The site on this target, a hemerythrin domain-containing protein from Streptomyces hydrogenans, poses a problem of mixed chemistry. Its helices present leucines, methionine and aromatic rings among acidic and basic side chains, so a partner has to cover greasy surface without stranding charges. The starting design, a 74-residue minibinder, meets it with two helices and the loop between them. Nothing here was made or assayed; all structures and binding effects are computed.

Target: MDAIVLLREDHKTVEKLFKRFEKTGDEDTAERRRIADEVIEELTVHAWIEEHHAVVWMLSELKTMDASHERFKAKMSVLMEQVRHHVEEEQDWLPDVRRAMGRNRLQEFGAQLEGAKGRTPRDPLKVPSAASK

Starting binder: SRQAQAVIRFLSYMLRYLEARPDEYPRAELLANLRMLRSLVAEQRGADGPSPEERREFLELIRAVDRRIAEVEQ

Predicted structure:
């Protein structure tokens, strides 16, 4: 597994949150607030977000906007569209990373990152997160 | 160049990835990951493709990794 897979896994996490949002109705304001907070957290660590001022503005607005606000759903929809577009664009430049760095070096880095995680599990009390709703 | 810009974006992401997830790695493993990241940035800075501006961006990334290493070692 190479280190590019870690970037793709972060994007899958965000896409799962987007799909959760799409399954909510307008009355699910508490769940929508939770999803928005998780999306904000996931996106603030992505390097490309610093180059996308419109996305930064949308995140800051969503952070303080009540989930019952009439424009909340529309702002989440615009954010989701922008992020999905970004993910599509990344498929264009990730081959350039592989070409420049080489598969072997990327695999060495990915293996080191994954190996370190697997050697010291920290919490044996992980509770199944099966949805209660 | 297109490749150098893509590499700068990716390696910058990897630094942020390590910074955002300190609980996933014991201290020694985090330092090893940061040192490997540093070596990857240095290799790409020395390649033939980067422009002088891109070489400066790689150098700034090396400095950012070194600052994080120093913080973790404290």
């Amino acid at each position: 597994m190479d280190a590019i897979v870690l970037l793709r896994e972060d994007h899958k996490t965000v896409e799962k949150l987007f799909k959760r949002f799409e399954k909510t109705g307008d009355e699910d304001t508490a769940e929508r607030r939770r999803i928005a907070d998780e999306v904000i957290e996931e996106l603030t660590v992505h390097a490309w977000i610093e180059e996308h001022h419109a996305v930064v503005w949308m995140l800051s607005e969503l952070k303080t906007m009540d989930a019952s606000h009439e424009r909340f759903k529309a702002k989440m929809s615009v954010l989701m569209e922008q992020v999905r577009h970004h993910v599509e664009e990344e498929q264009d430049w990730l081959p350039d990373v592989r070409r420049a760095m080489g598969r072997n070096r990327l695999q060495e880095f990915g293996a080191q990152l994954e190996g370190a995680k697997g050697r010291t599990p920290r919490d044996p009390l992980k509770v199944p997160s099966a949805a209660s709703k | 160049s297109r490749q150098a810009q893509a590499v700068i974006r990716f390696l910058s992401y990897m630094l942020r990835y390590l910074e955002a997830r300190p609980d996933e790695y014991p201290r020694a493993e985090l330092l090893a990951n940061l040192r490997m990241l540093r070596s990857l940035v240095a290799e790409q800075r020395g390649a033939d493709g980067p422009s002088p501006e891109e070489r400066r961006e790689f150098l700034e990334l090396i400095r950012a990794v070194d600052r994080r290493i120093a913080e973790v070692e404290q």

Edits always refer to the binder, and each mutant is built on and compared with the best design so far.

## Mutant 1: F10S and Y25F

The binder's F10 lies among the target's A3, I4, W93, V97, M101 and L106, while loop residue Y25 rests against target L113, A116 and K117. With both edits, predicted binding is greatly reduced. S10 reaches only V97, and F25 loses K117. Stripping a ring from so hydrophobic a pocket is the likelier cause, though the edits are not separated.

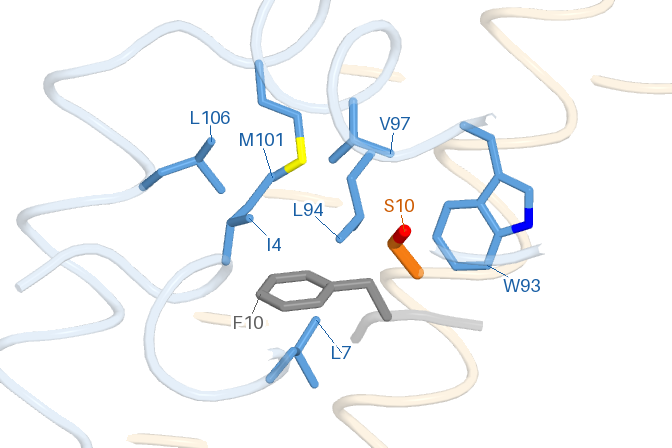
F10S near target I4, W93, V97 and M101, with the old side chain gray, the new one orange and target residues blue. In every panel, a dashed line is a polar contact in that particular model; the text counts only contacts that most of the models share.

## Mutant 2: N33Y and M36Y

On the second helix, N33 hydrogen-bonds to target Q112 and touches L113, and M36 covers target E108, F109 and Q112. The modelled interaction gets much weaker. Both tyrosines find hydrogen bonds, but binder E29, A32 and S39 lose their contacts, suggesting that the bulky rings disturb the seating of the helix.

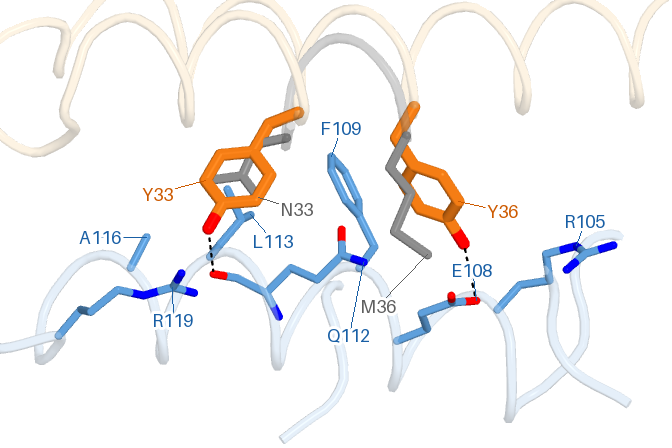
N33Y and M36Y beside target E108, F109, Q112 and L113.

## Mutant 3: Q3I and M36L

Q3, early in the first helix, touches target D96 and A100; M36 still covers E108, F109 and Q112. Predicted affinity is about the same, and the starting design stays. I3 keeps only D96, while L36 retains methionine's partners, as one might expect of a similarly sized aliphatic group.

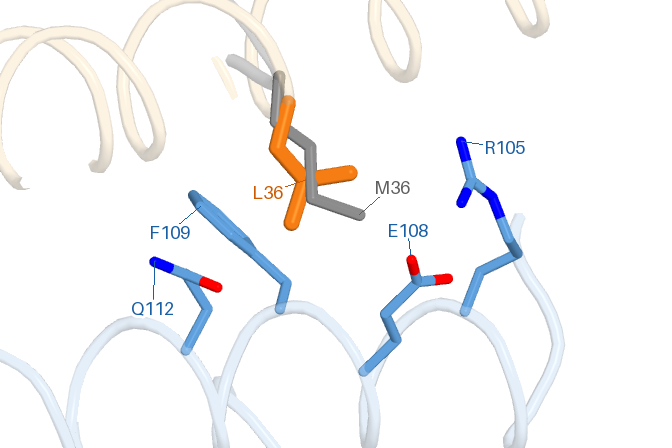
M36L with target E108, F109 and Q112.

## Mutant 4: M14F and P26T

M14, a turn beyond F10, contacts only target F109, and loop residue P26 touches target T120. Predicted binding is improved, and both edits are carried forward. F14 spans target A3, L6, F109 and L113, and the neighboring F10 gains L7 and L94. Since T26 merely grazes R119, fuller hydrophobic packing by the ring is the more plausible explanation.

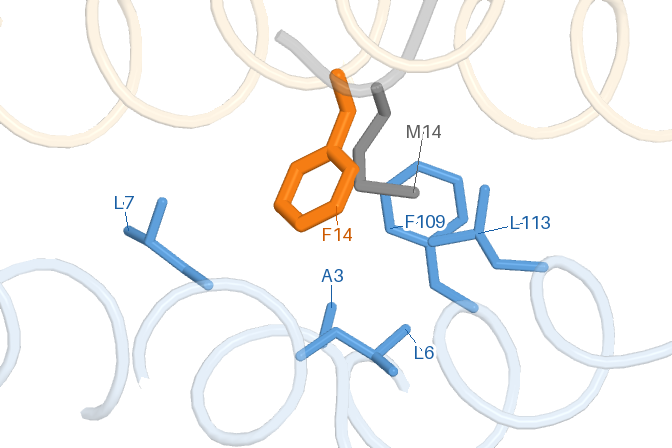
M14F among target A3, L6, F109 and L113.

## Mutant 5: V7E and E24I

V7 sits against target M101, whereas loop residue E24 only brushes target A116. This pair is predicted to destabilize the complex and is dropped. E7 shifts to A100, I24 makes a backbone hydrogen bond to R119, and binder R21 loses its salt bridge to target D10. A carboxylate is probably a poor neighbor for the methionine.

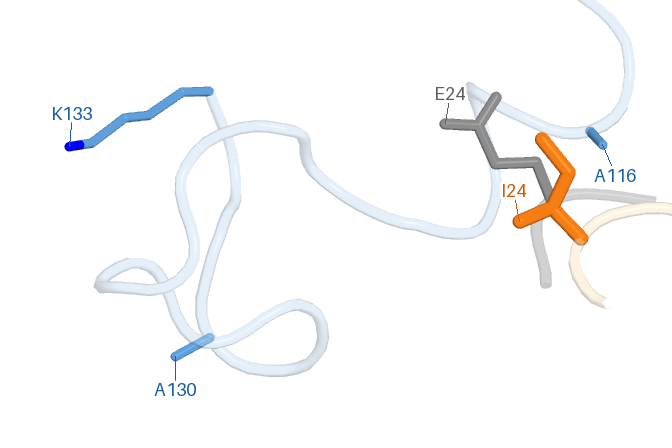
E24I with target A116, A130 and K133.

## Mutant 6: E24D and L37W

E24 again starts with little contact, and L37 on the second helix leans on target F109. Predicted binding is essentially unchanged, so neither edit is kept. D24 has no lasting partner, and W37 still touches just F109, so its extra bulk apparently finds nothing more to cover.

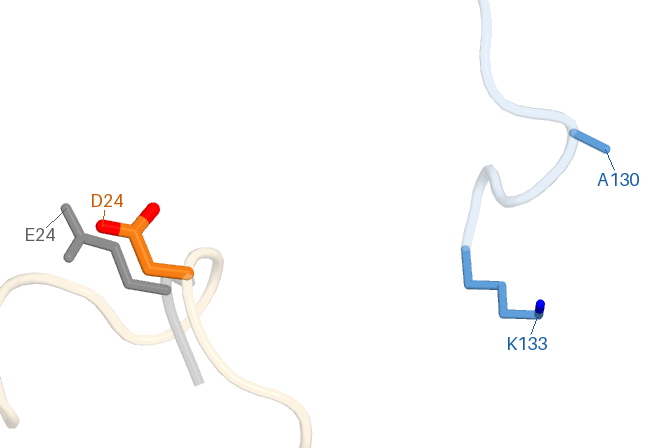
E24D near target A130 and K133.

## Mutant 7: Q3K and E43S

Q3 lies over target D96 and A100, and E43, late in the second helix, forms a salt bridge with target R105. Predicted affinity holds roughly level, and the mutant is set aside. K3 keeps the same neighbors, but S43 disengages and binder S39 also lets go of R105. These polar links may be worth little, perhaps because water competes for them.

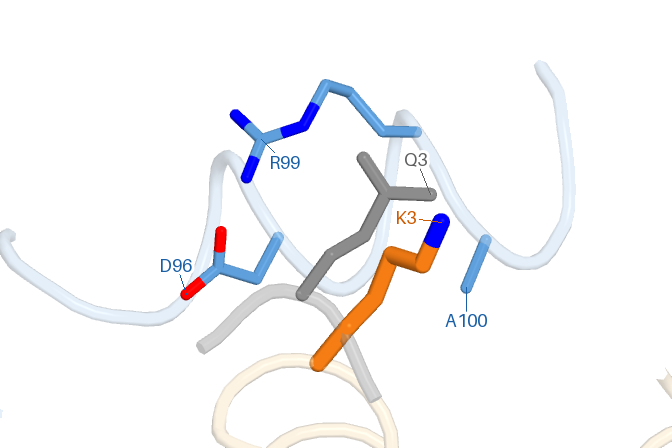
Q3K beside target D96, R99 and A100.

## Mutant 8: Y13F and L40V

Y13 donates a hydrogen bond to target D10 and lies against L7, H46 and A47; L40 contacts target M101, R105 and F109. Predicted affinity falls sharply. F13 retains only L7, while V40 keeps its partners, and binder L18 and Y25 lose contacts with target L113. The missing hydroxyl may have anchored the ring, although the shorter valine could share the blame.

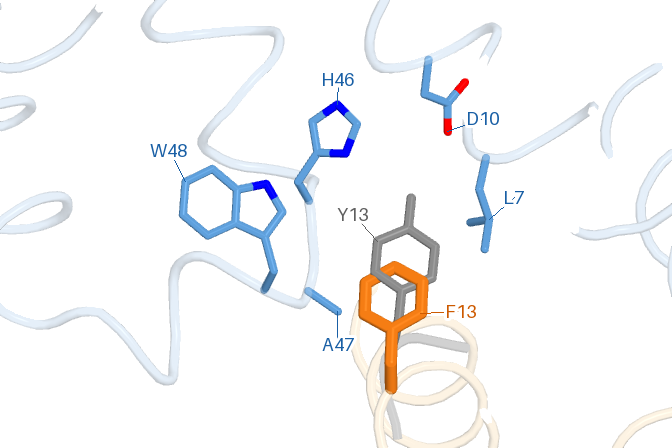
Y13F with target L7, D10, H46 and A47.

## Mutant 9: F14L and L37E

F14 bridges target A3, L6, F109 and L113, and L37 also meets F109. The modelled interaction gets weaker. L14 touches only F109, much as methionine did, and E37 puts a charge beside that same ring. Both reduced hydrophobic coverage and the cost of desolvating glutamate could contribute.

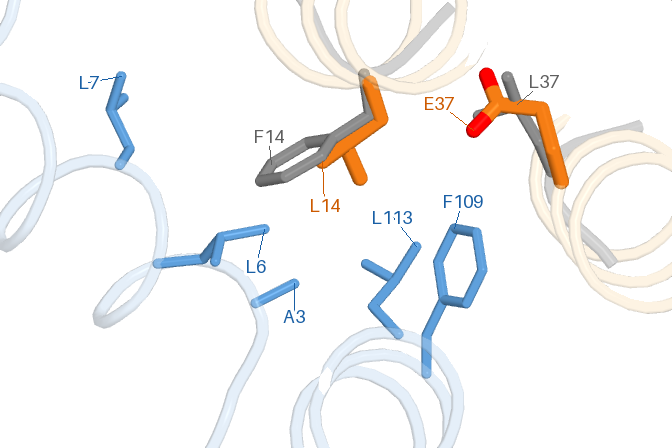
F14L and L37E near target A3, L6, F109 and L113.

## Mutant 10: M36L and Q44M

M36 covers target E108, F109 and Q112, while Q44 hydrogen-bonds to the backbone of target A100 and touches M101. There is no clear change in predicted binding, and neither edit stays. Leucine again preserves the contacts at 36. M44 gives up the hydrogen bond but remains against M101, possibly an even trade.

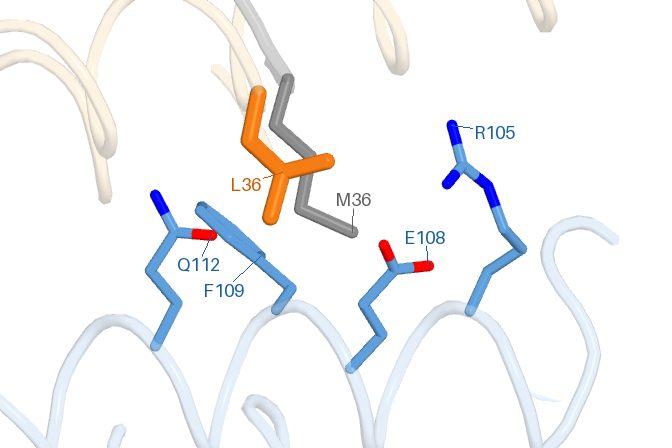
M36L next to target R105, E108, F109 and Q112.

## Mutant 11: R9T and E29Q

R9 lies along target W93, and E29 now forms a salt bridge with target R119. The complex is predicted to be about as stable, so the best design so far stands. T9 still meets W93, whereas Q29 loses the bridge and only skims A116. Neither charge appears essential.

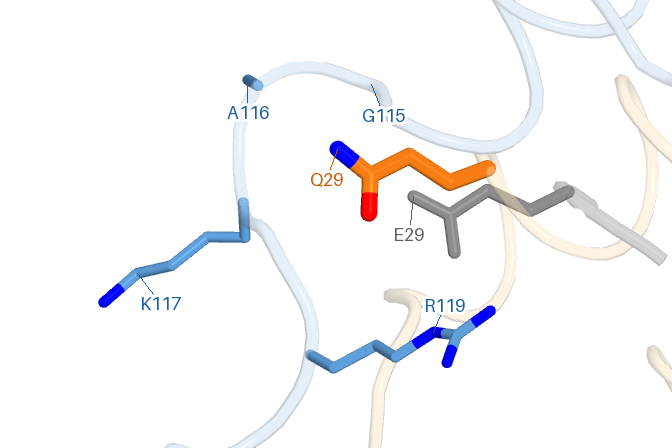
E29Q near target A116 and R119.

## Mutant 12: R9I and N33Y

R9 contacts target W93, and N33 rests against target Q112 and L113. Predicted binding is reduced. I9 keeps W93; Y33 reaches A116 and hydrogen-bonds to the Q112 backbone, but binder Y17, Y25 and A32 lose contacts with L113 or Q112. This echoes mutant 2 and suggests that tyrosine crowds its neighbors here.

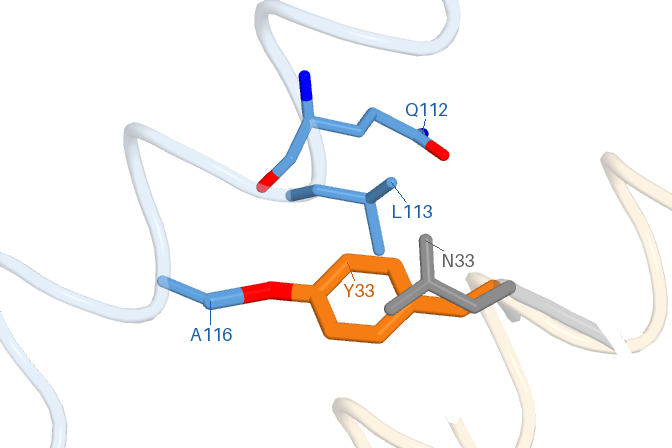
N33Y against target Q112, L113 and A116.

## Mutant 13: F10L and N33H

F10 fills the pocket of target A3, I4, L7, L94, V97, M101 and L106, and N33 adjoins target Q112 and L113. Predicted affinity falls. L10 touches only W93 and V97. H33 hydrogen-bonds to Q112, yet binder Y17 and L18 lose L113. Leucine seems too small for the pocket, and a ring at 33 may add to the cost.

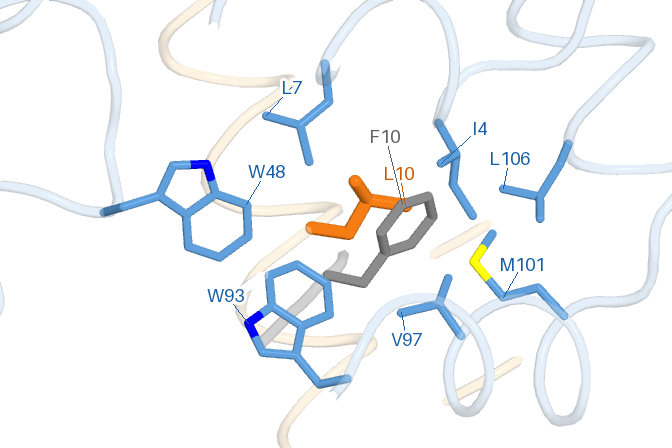
F10L among target I4, L7, W93, V97 and M101.

## Mutant 14: Q3F and E24W

Q3 touches target D96 and A100, and E24 makes glancing contact with target A116. The modelled interaction is neither clearly stronger nor weaker, and the edits are left behind. F3 lies against D96 and R99, and W24 against K117 and R122. Rings laid over these charged margins probably bury little useful surface.

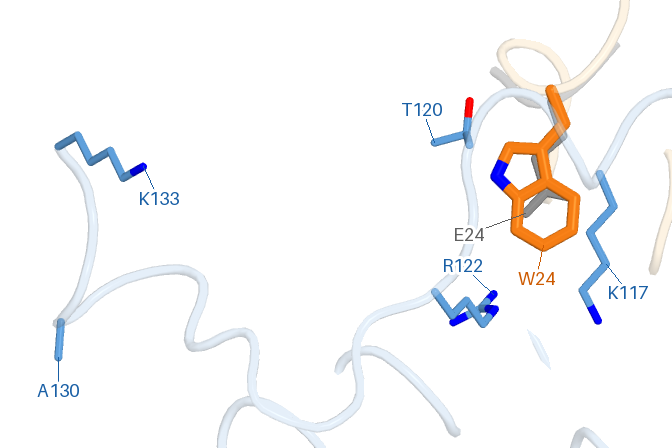
W24, from the E24W edit, near target K117, T120 and R122.

## Mutant 15: Y17R and N33T

Y17 on the first helix touches target L113, and N33 on the second meets both L113 and Q112. The pair is predicted to stabilize the complex, and this becomes the best design so far. R17 forms a salt bridge with target D10, despite the nearby positive charge of K117, and binder R21 moves from D10 to E42. The compact T33 hydrogen-bonds to Q112 and keeps L113. Better charge pairing, a neater fit at 33, or both may be responsible.

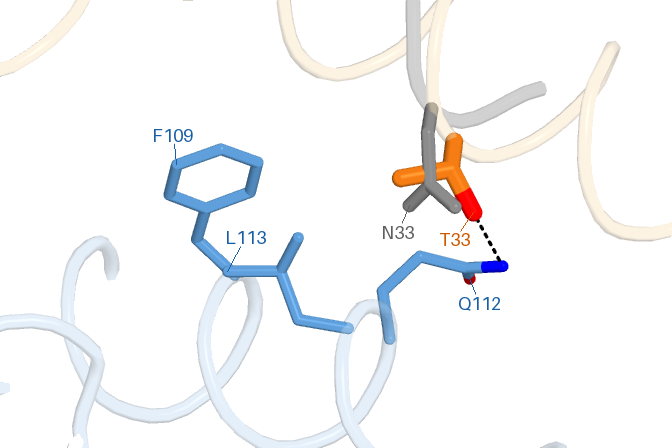
N33T with target F109, Q112 and L113.

## Mutant 16: F10A and L40M

F10 occupies its hydrophobic pocket, and L40 lies across target M101, R105 and F109. The modelled interaction weakens. M40 preserves those contacts, but A10 reaches only W93 and V97, and binder V7 and F14 lose M101 and L6, respectively. As with serine and leucine, an underfilled pocket is the likely reason.

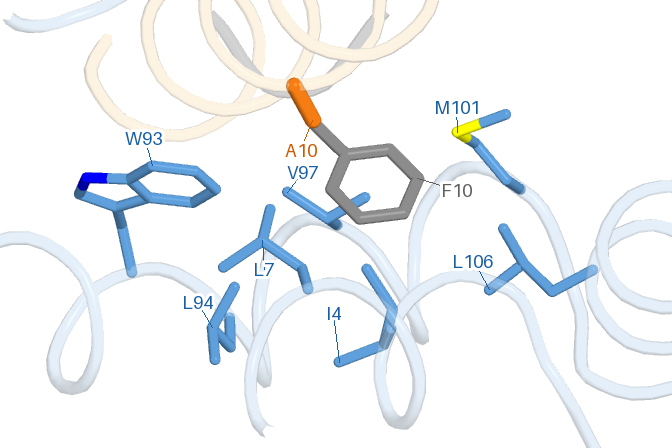
F10A with target I4, L7, W93, V97 and L106.

## Mutant 17: Q5R and R9K

Q5 has no consistent target contact, while R9 now pairs with target E51 as well as touching W93. Predicted binding stays much the same, and neither edit is adopted. R5 remains unengaged, and K9 keeps W93 without the salt bridge, again suggesting that this charge pair adds little.

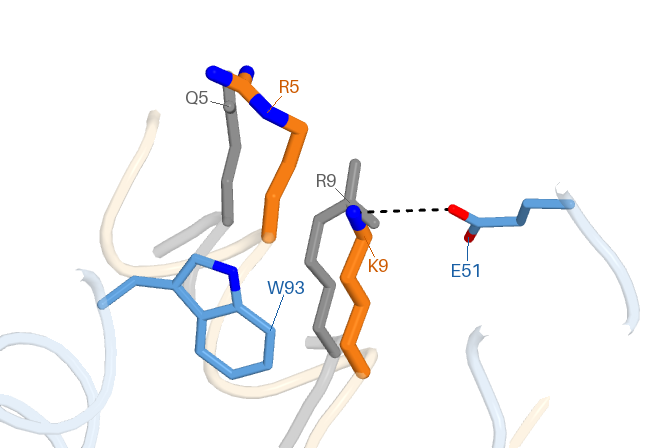
Q5R and R9K with target E51 and W93.

## Mutant 18: A6P and L11F

In the first helix, A6 touches target W93 and L11 touches target M101. Predicted affinity hardly moves, so these edits are not retained. P6 adds D96 and F11 keeps M101, while binder Q3 and V7 lose their contacts. Proline usually strains a helix, and the contacts do not explain why it is tolerated.

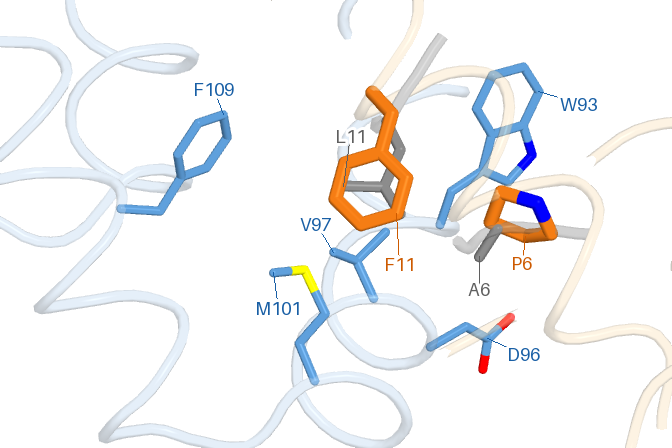
A6P and L11F near target W93, D96 and M101.

## Mutant 19: R17H and L40V

R17 pairs with target D10 close to K117, and L40 contacts target M101, R105 and F109. The edits are predicted to destabilize the complex. H17 loses the salt bridge and scarcely reaches L113, while V40 no longer touches F109. Either loss could account for the result.

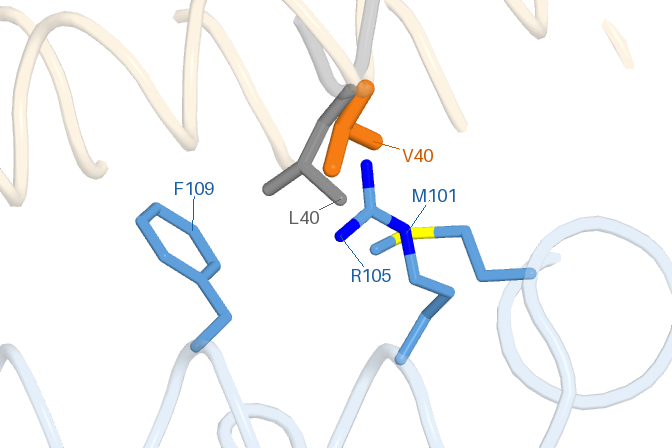
L40V beside target M101, R105 and F109.

## What the target wants

The best design overall is mutant 15, which carries M14F, P26T, Y17R and N33T. Its predicted binding is greatly improved over the start, and its interface is modelled with confidence.

Final binder: SRQAQAVIRFLSYFLRRLEARPDEYTRAELLATLRMLRSLVAEQRGADGPSPEERREFLELIRAVDRRIAEVEQ

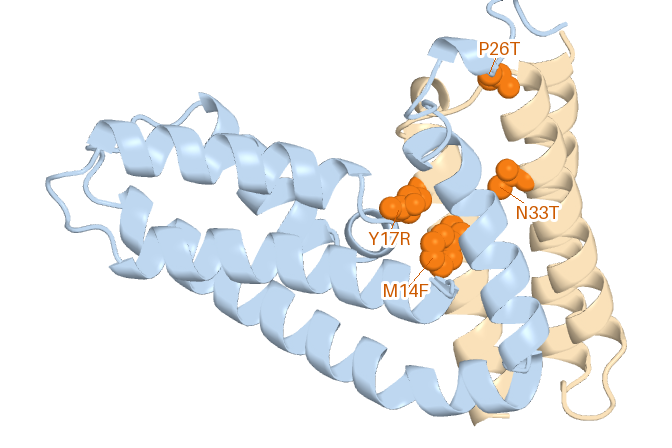
The final complex, target pale blue and binder pale orange, with side chains that differ from the start as orange spheres.

Because edits came in pairs, the preference at each position is an inference. The predictions favor an aromatic core on the binder's first helix: F10 in the pocket around target I4, L7, V97 and L106, and F14 reaching target A3, L6, F109 and L113. Alongside it they favor Y13 and R17, offering a hydroxyl and a positive charge to target D10.

On the second helix, the models prefer a small polar residue such as threonine at 33 beside target Q112, methionine or leucine at 36, an uncharged hydrophobic group at 37, and leucine at 40. Binder positions 3, 9, 24, 29, 43 and 44 look more forgiving. What the predictions discourage is shrinking 10, 14 or 40, removing the hydroxyl at 13, forcing rings into 33 or 36, and placing acids at 7 or 37 against the target's M101 and F109.